# Reshaping a nanobody against a DUF3343 protein

The target is a DUF3343 domain-containing protein from a Syntrophomonadaceae bacterium.

Target sequence: MNNQADGDIGSLIKLREYGVVTFMSTSSALKAERVMKAAERTFLVIPTPREISTSCGLSLKVVPEDINEFCQILREGGVDIDGVYHLSKDGRKTEVNRLNV

Starting nanobody, numbered sequentially along its chain: QVQLQESGGGLVQAGGSLRLSCAASGTTISNLLVGWYRQAPGKEREFVAAIQITDFTYYADSVKGRFTISRDNAKNTVYLQMNSLKPEDTAVYYCAVDNFDTGSFDSTEYWGQGTQVTVSS

Backbone model:
């Protein structure tokens, strides 16, 4: 089986349709980074997209298929999630849907 | 207005080392995701390494343990230290940034021009 590990983060970087998890504070976002790293999951720390209203400037970007598992791991790790969103960027437009996860 | 300039490529013997630089202008790289990619003739461009805005780093399995990505914010420059080079590392290396500017309408990738690395056996 060809492991796509060297392409996993590269593919995530380029995704125009993705999940965004927001946090109550910078410390929560940094804790989330540590928790997901320990769980060996693929994610990016990004500046919170302008289209999302939040008090914290850092968020996590994940592939859409991983959103539910990502949230479960974060909650089990004691991380307070502010919101979960699905973003779709199509040229000039960004569609943002808040998810009930 | 964002410009990336790679440098540091060249010809090196197998087992040797090179340090690539990616100097940025028109933006501050401390707020960006910066990555290195490479493309060998006849192959698709592949991910090599990336450094997040939190300084957390990622590496392709093929380079892990041999390559180190780092950032010097004072010089607005990202580096790729390549050790124990192999002929299979021969490629044009590109740096790229994803500008997750929260004030923009989409994420925009910017790419450098590339720098050739050739590793002879």
């Amino acid at each position: 089986m060809n492991n796509q590990a060297d392409g996993d983060i590269g593919s995530l970087i380029k995704l125009r349709e993705y999940g965004v998890v927001t946090f109550m504070s910078t410390s929560s976002a940094l804790k989330a980074e540590r928790v997901m790293k320990a769980a060996e999951r693929t994610f990016l720390v990004i500046p919170t997209p302008r289209e999302i209203s939040t008090s914290c400037g850092l968020s996590l970007k994940v592939v859409p298929e991983d959103i539910n598992e990502f949230c479960q791991i974060l909650r089990e790790g004691g991380v307070d999630i502010d919101g979960v969103y699905h973003l779709s960027k199509d040229g000039r437009k960004t569609e943002v849907n808040r998810l009930n996860v | 207005q964002v410009q990336l300039q790679e440098s540091g490529g060249g010809l090196v013997q197998a087992g040797g080392s090179l340090r690539l630089s990616c100097a940025a202008s028109g933006t501050t790289i401390s707020n960006l995701l910066v990555g290195w990619y490479r493309q060998a003739p006849g192959k698709e461009r592949e991910f090599v390494a990336a450094i997040q805005i939190t300084d957390f780093t990622y590496y392709a399995d093929s380079v892990k343990g041999r390559f180190t990505i780092s950032r010097d914010n004072a010089k607005n420059t990202v580096y790729l230290q390549m050790n124990s080079l192999k002929p299979e590392d021969t490629a044009v290396y590109y740096c790229a940034v994803d500008n997750f500017d929260t004030g923009s309408f989409d994420s925009t990738e910017y790419w450098g021009q590339g720098t050739q690395v050739t590793v002879s056996s």

All structures here are computed, and every gain, loss or tie in binding is a prediction rather than a measurement.

## CDR2 and CDR3 in the starting pose

How do F56Y and E109L alter the way the binder recognises the target? In CDR2, Phe56 rests against target Glu33, Lys37 and Phe43, while Glu109 in CDR3 only grazes target Lys14. Predicted recognition is about the same, so the starting design remains the baseline. Tyr56 keeps only the Lys37 contact and Leu109 finds no lasting partner, suggesting that neither original side chain is essential.

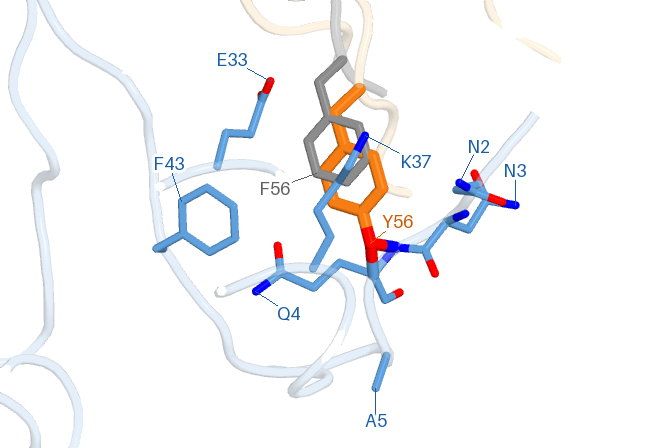
F56Y near target Glu33, Lys37 and Phe43, with the old side chain gray, the new one orange and target residues blue. Here and below, any dashes link polar atoms that lie close in one sampled model; the text goes by what most predictions agree on, which may be fewer bonds.

If you tried F105R and D106Y in CDR3, what would you anticipate? Phe105 brushes target Lys89, and Asp106 sits against it. The prediction is a decline, and the mutant cannot be placed reliably on the target. Adding a positive charge and removing a negative one beside a lysine may be unfavorable.

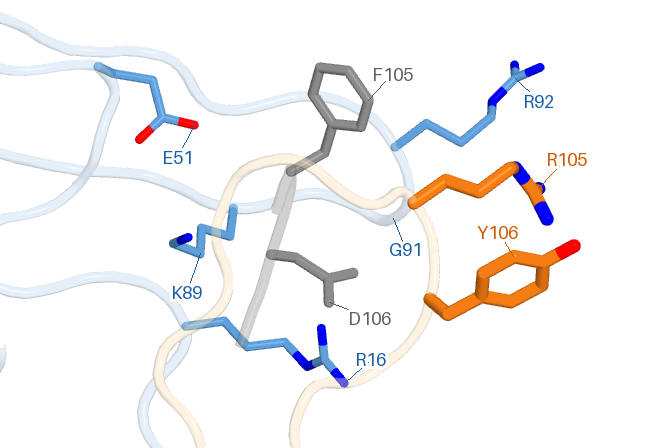
F105R and D106Y laid onto the baseline pose, near target Arg16, Lys89 and Arg92.

Do Y58T and F100R cost us anything in binding? Tyr58 in CDR2 touches target Ile9 and hydrogen-bonds to the backbone of target Phe43; Phe100 in CDR3 covers target Ile46 and Pro47. Predicted binding holds, and the baseline stays. The pose shifts: Thr58 still meets Ile9, binder Gln52 picks up a bond to the Phe43 backbone, and Arg100 has no steady partner. A gain at one position could be masking a loss at the other.

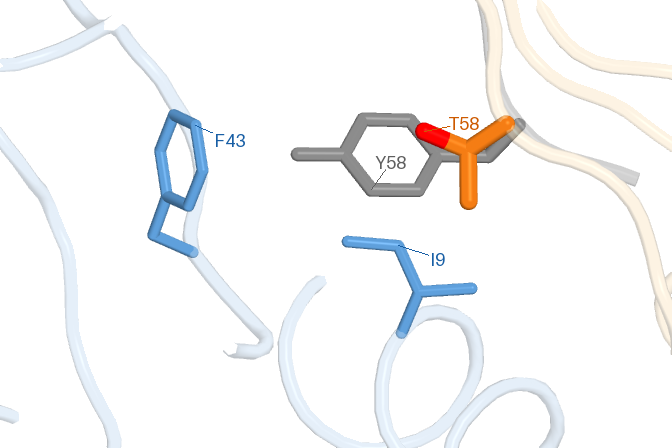
Y58T beside target Ile9 and Phe43.

Would G103E with S107I in CDR3 tend to improve or spoil binding? Gly103 hydrogen-bonds through its backbone to target Arg50, and Ser107 lightly touches target Arg16. The pair tends to spoil predicted binding. No trustworthy pose emerges, so there are no contacts to tell us which replacement is responsible.

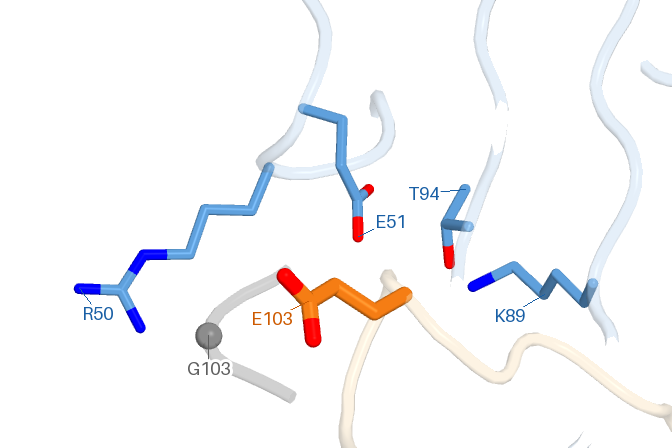
G103E laid onto the baseline pose, near target Arg50, Glu51 and Lys89.

What do L33S and T102I do to recognition? The binder's Leu33, in CDR1, nestles against target Ile13 and Leu44, and Thr102 in CDR3 lies on target Pro47 and Pro49. Modelled recognition worsens, and the binding position becomes uncertain. A small, polar serine would plausibly leave that hydrophobic patch poorly covered, though Ile102 may share the blame.

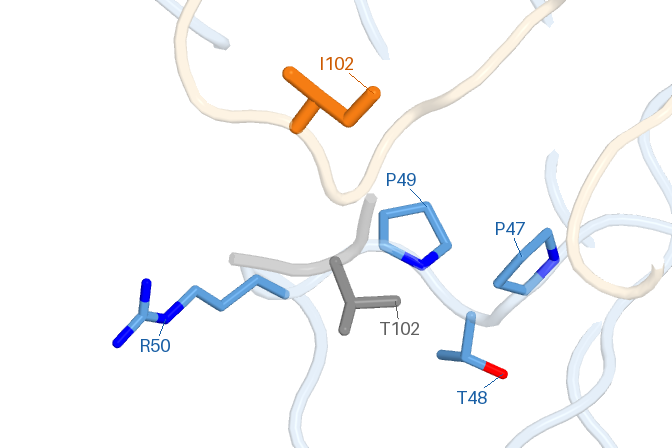
T102I laid onto the baseline pose, along target Pro47 to Arg50.

What would you expect from Y58N alone? It removes the tyrosine that touches target Ile9 and bonds to the target's Phe43 backbone. The prediction is a large improvement, and this mutant becomes the baseline. Asn58 keeps the Ile9 contact, while binder Gln52 gives up packing against target Val45 and bonds to the Phe43 backbone. The same handover appears with Thr58, so a shorter side chain probably makes room for Gln52.

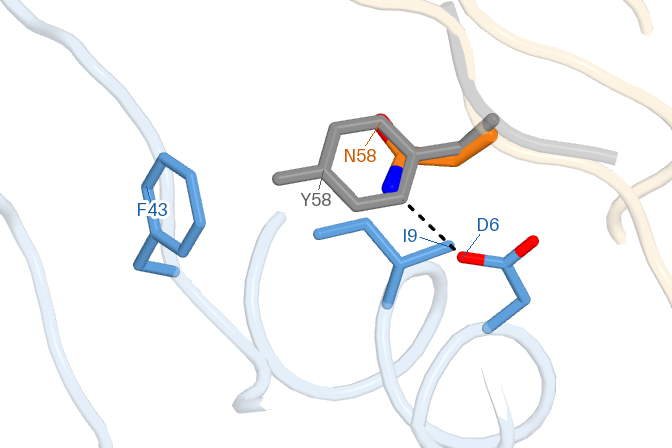
Y58N among target Asp6, Ile9 and Phe43.

## The CDR3 tip and the end of CDR2

Is there a price for G103D with F105V? In the new baseline, Gly103 has no stable contact and Phe105 leans on target Ile13. Computed binding is roughly level, and the pair is not kept. Asp103 forms a salt bridge with target Arg50, and Val105 moves to target Arg92. The charge pairing looks sensible but brings no net gain in this combination.

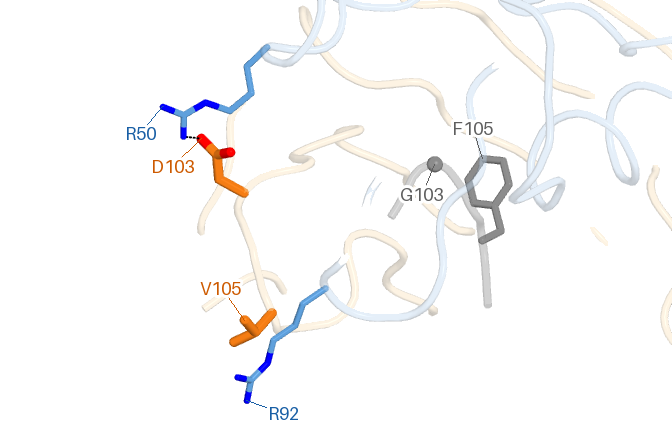
G103D and F105V near target Arg50 and Arg92, with the old binder laid onto the new pose.

Does T102P with F105V help or harm binding? Thr102 now has no regular partner, and Phe105 again starts on target Ile13. The pair is predicted to harm it. The pose moves, leaving Pro102 just within reach of target Arg50 and Val105 on target Thr94. Proline may be restricting the loop without gaining a useful hold.

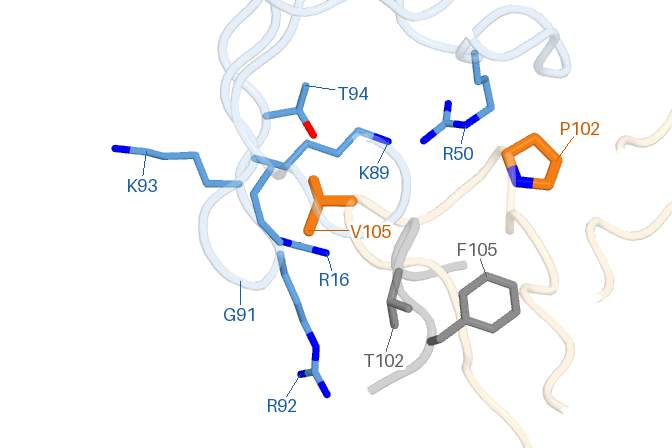
T102P and F105V near target Arg50, Lys89 and Thr94, with the old binder laid onto the new pose.

How does recognition respond to N58K and Y59F in CDR2? Asn58 sits on target Ile9, and Tyr59 skims target Asp6. Predicted recognition worsens sharply, with no dependable pose. A long, charged lysine may fit badly where a short side chain does well, although the loss of the Tyr59 hydroxyl cannot be ruled out.

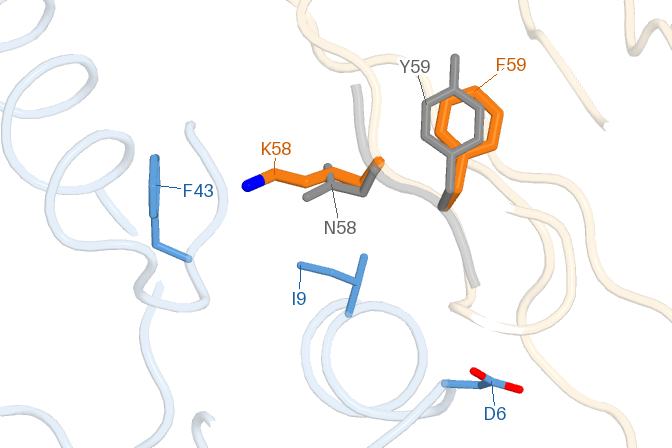
N58K and Y59F near target Asp6, Ile9 and Phe43.

If you combined T102P with G103D, what would you anticipate? Neither Thr102 nor Gly103 holds the target steadily in the baseline. The prediction is an improvement, and both replacements are carried forward. In a shifted pose, Pro102 lies against target Pro47 and makes a backbone-to-backbone hydrogen bond with target Arg50, which also forms a salt bridge with Asp103. Binder Phe47 gains contact with target Asp6 and Gly7, and binder Thr54 with target Leu30. Neither replacement gives a gain when paired with F105V, so they may cooperate, the proline shaping the turn that presents the aspartate.

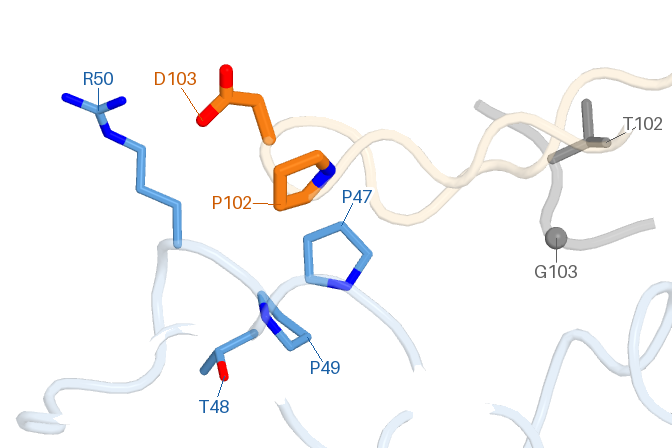
T102P and G103D along target Pro47 to Arg50, with the old binder laid onto the new pose.

## The base and flank of CDR3, with CDR2

Does D98E cost anything? Asp98, near the start of CDR3, rests on target Ile13. Yes, predicted binding falls. Glu98 keeps that contact and adds a salt bridge to target Lys14, and binder Phe105 gains contacts too. However, binder Lys64 loses its salt bridge to target Asp6, Phe100 leaves target Pro49, and Ser104 loses its backbone bond to target Lys89. The longer side chain seems to win its new partner by unsettling the rest of the loop.

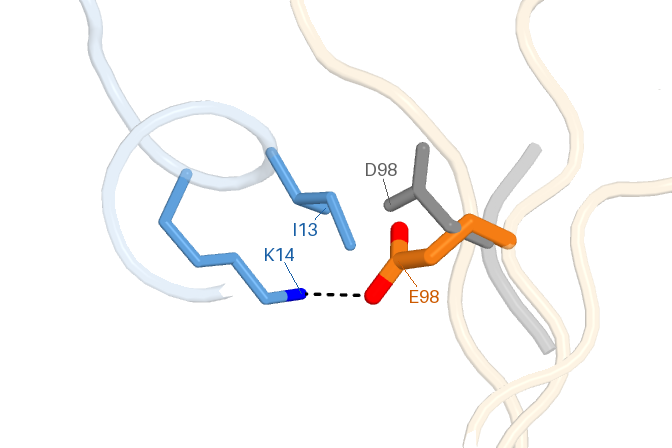
D98E beside target Ile13 and Lys14.

Would F56G with S104T tend to improve or spoil binding? Phe56 in CDR2 spans target Glu33, Lys37 and Phe43, while Ser104 in CDR3 bonds through its backbone to target Lys89. The pair improves predicted binding and joins the baseline. Gly56 hardly reaches Glu33, and Thr104 keeps the Lys89 bond. Several contacts with target Asp6 disappear, but binder Tyr37, Gln52 and Ile53 gain packing against target Gly10, Val45 and Leu58, respectively. Removing the ring may let CDR2 settle closer, though the threonine could also contribute.

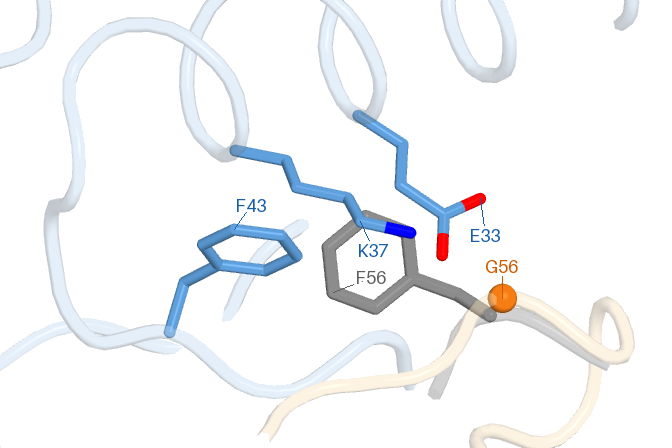
F56G near target Glu33, Lys37 and Phe43.

How do F105V and S107V alter recognition? By now Phe105 sits among target Pro49, Leu87 and Thr94, and Ser107 grazes target Ile13 and Lys61. Modelled recognition improves, and both valines stay. Val105 keeps Pro49 and Leu87 and trades Thr94 for Lys89, while Val107 only brushes Ile13. The earlier mutants with F105V show no gain, so the benefit may depend on the reshaped loop or come from Val107; the contacts do not settle it.

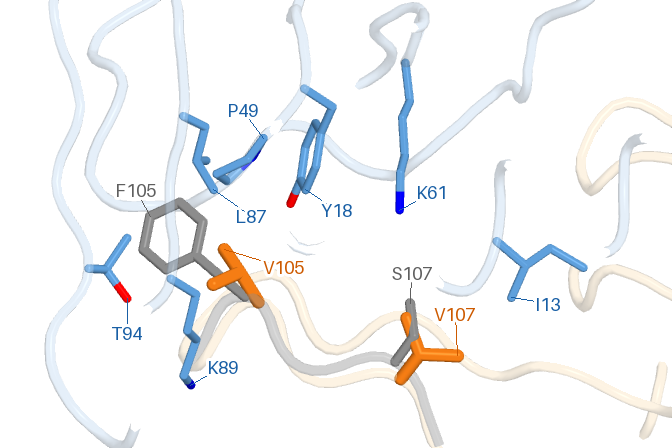
F105V and S107V near target Ile13, Pro49, Leu87 and Lys89.

## The central face of CDR2 and CDR3

What would you expect from N58F? Asn58 in CDR2 still touches target Ile9. The prediction is a decline. Phe58 reaches target Thr42 and Phe43 as well as Ile9, but the binder's framework residue Tyr37 loses target Gly10. As with the original tyrosine, a ring here may keep the surrounding surface from seating well, even though it touches more of the target itself.

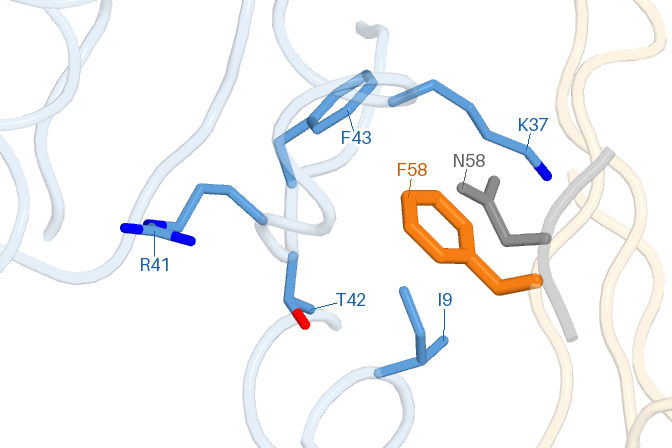
N58F near target Ile9, Thr42 and Phe43.

Do D98V and F100L in CDR3 cost us binding? Asp98 contacts target Ile13, and Phe100 lies across target Ile46, Pro47 and Pro49. Yes, the predicted loss is large. Val98 stays on Ile13, but Leu100 touches target Leu44 and Ile46 and leaves both prolines. Despite some new contacts at the loop tip, binder Pro102 loses its backbone bond with target Arg50, and binder Ile53 comes off Pro47. A flat ring probably suits the prolines in this pose, although Asp98 may matter too.

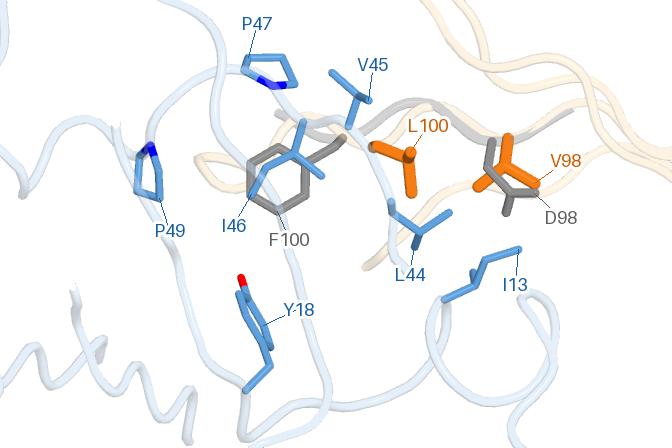
D98V and F100L near target Ile13, Leu44, Ile46, Pro47 and Pro49.

Does T54I with F100I tend to strengthen or weaken binding? Thr54 in CDR2 fits against target Leu30, Glu33 and Val45 and hydrogen-bonds to Glu33, while Phe100 covers target Ile46, Pro47 and Pro49. Predicted binding is much weaker, and no convincing pose remains. Isoleucine can supply neither the threonine's hydroxyl nor the phenylalanine's flat face, so either loss could be responsible.

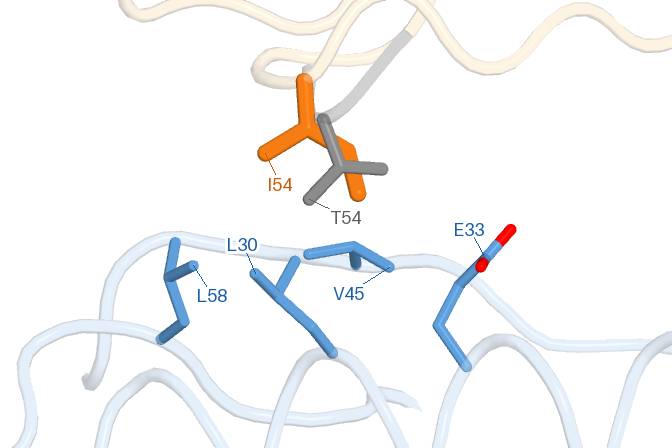
T54I among target Leu30, Glu33, Val45 and Leu58.

## What this target wants

The best design carries F56G, Y58N, T102P, G103D, S104T, F105V and S107V. Its modelled interface is confident, and it is predicted to bind far better than the start.

Its sequence is: QVQLQESGGGLVQAGGSLRLSCAASGTTISNLLVGWYRQAPGKEREFVAAIQITDGTNYADSVKGRFTISRDNAKNTVYLQMNSLKPEDTAVYYCAVDNFDPDTVDVTEYWGQGTQVTVSS

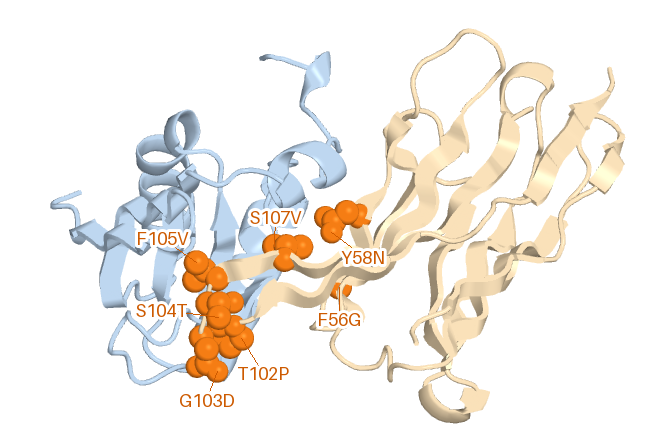
The final complex, with the target pale blue, the binder pale orange and side chains that differ from the start as orange spheres.

The predictions favor a binder that covers the target's hydrophobic stretch from Leu44 to Pro49, along with Ile9 and Ile13. Binder Leu33, Ile53 and Phe100 provide much of that cover. Gln52 bonds to the backbone of target Phe43 and Val45, and the small, polar Thr54 bonds to target Glu33. The clearest single lesson is at binder position 58, where asparagine is preferred to either aromatic residue tried. Position 56 needs no ring.

In CDR3, the predictions favor Pro102 and Asp103 together against target Arg50. Beside them, the backbone of Thr104 and the charge of Asp106 engage target Lys89, and a compact Val105 fits by target Pro49 and Leu87.

They argue against bulk at binder position 58 and against lengthening Asp98. With less certainty, since these replacements come in pairs, they also discourage a positive charge facing target Lys89, a small polar residue at binder position 33, losing the Thr54 hydroxyl, and exchanging Phe100 for leucine or isoleucine. An extra contact or salt bridge appears to pay only when the rest of the interface stays well seated.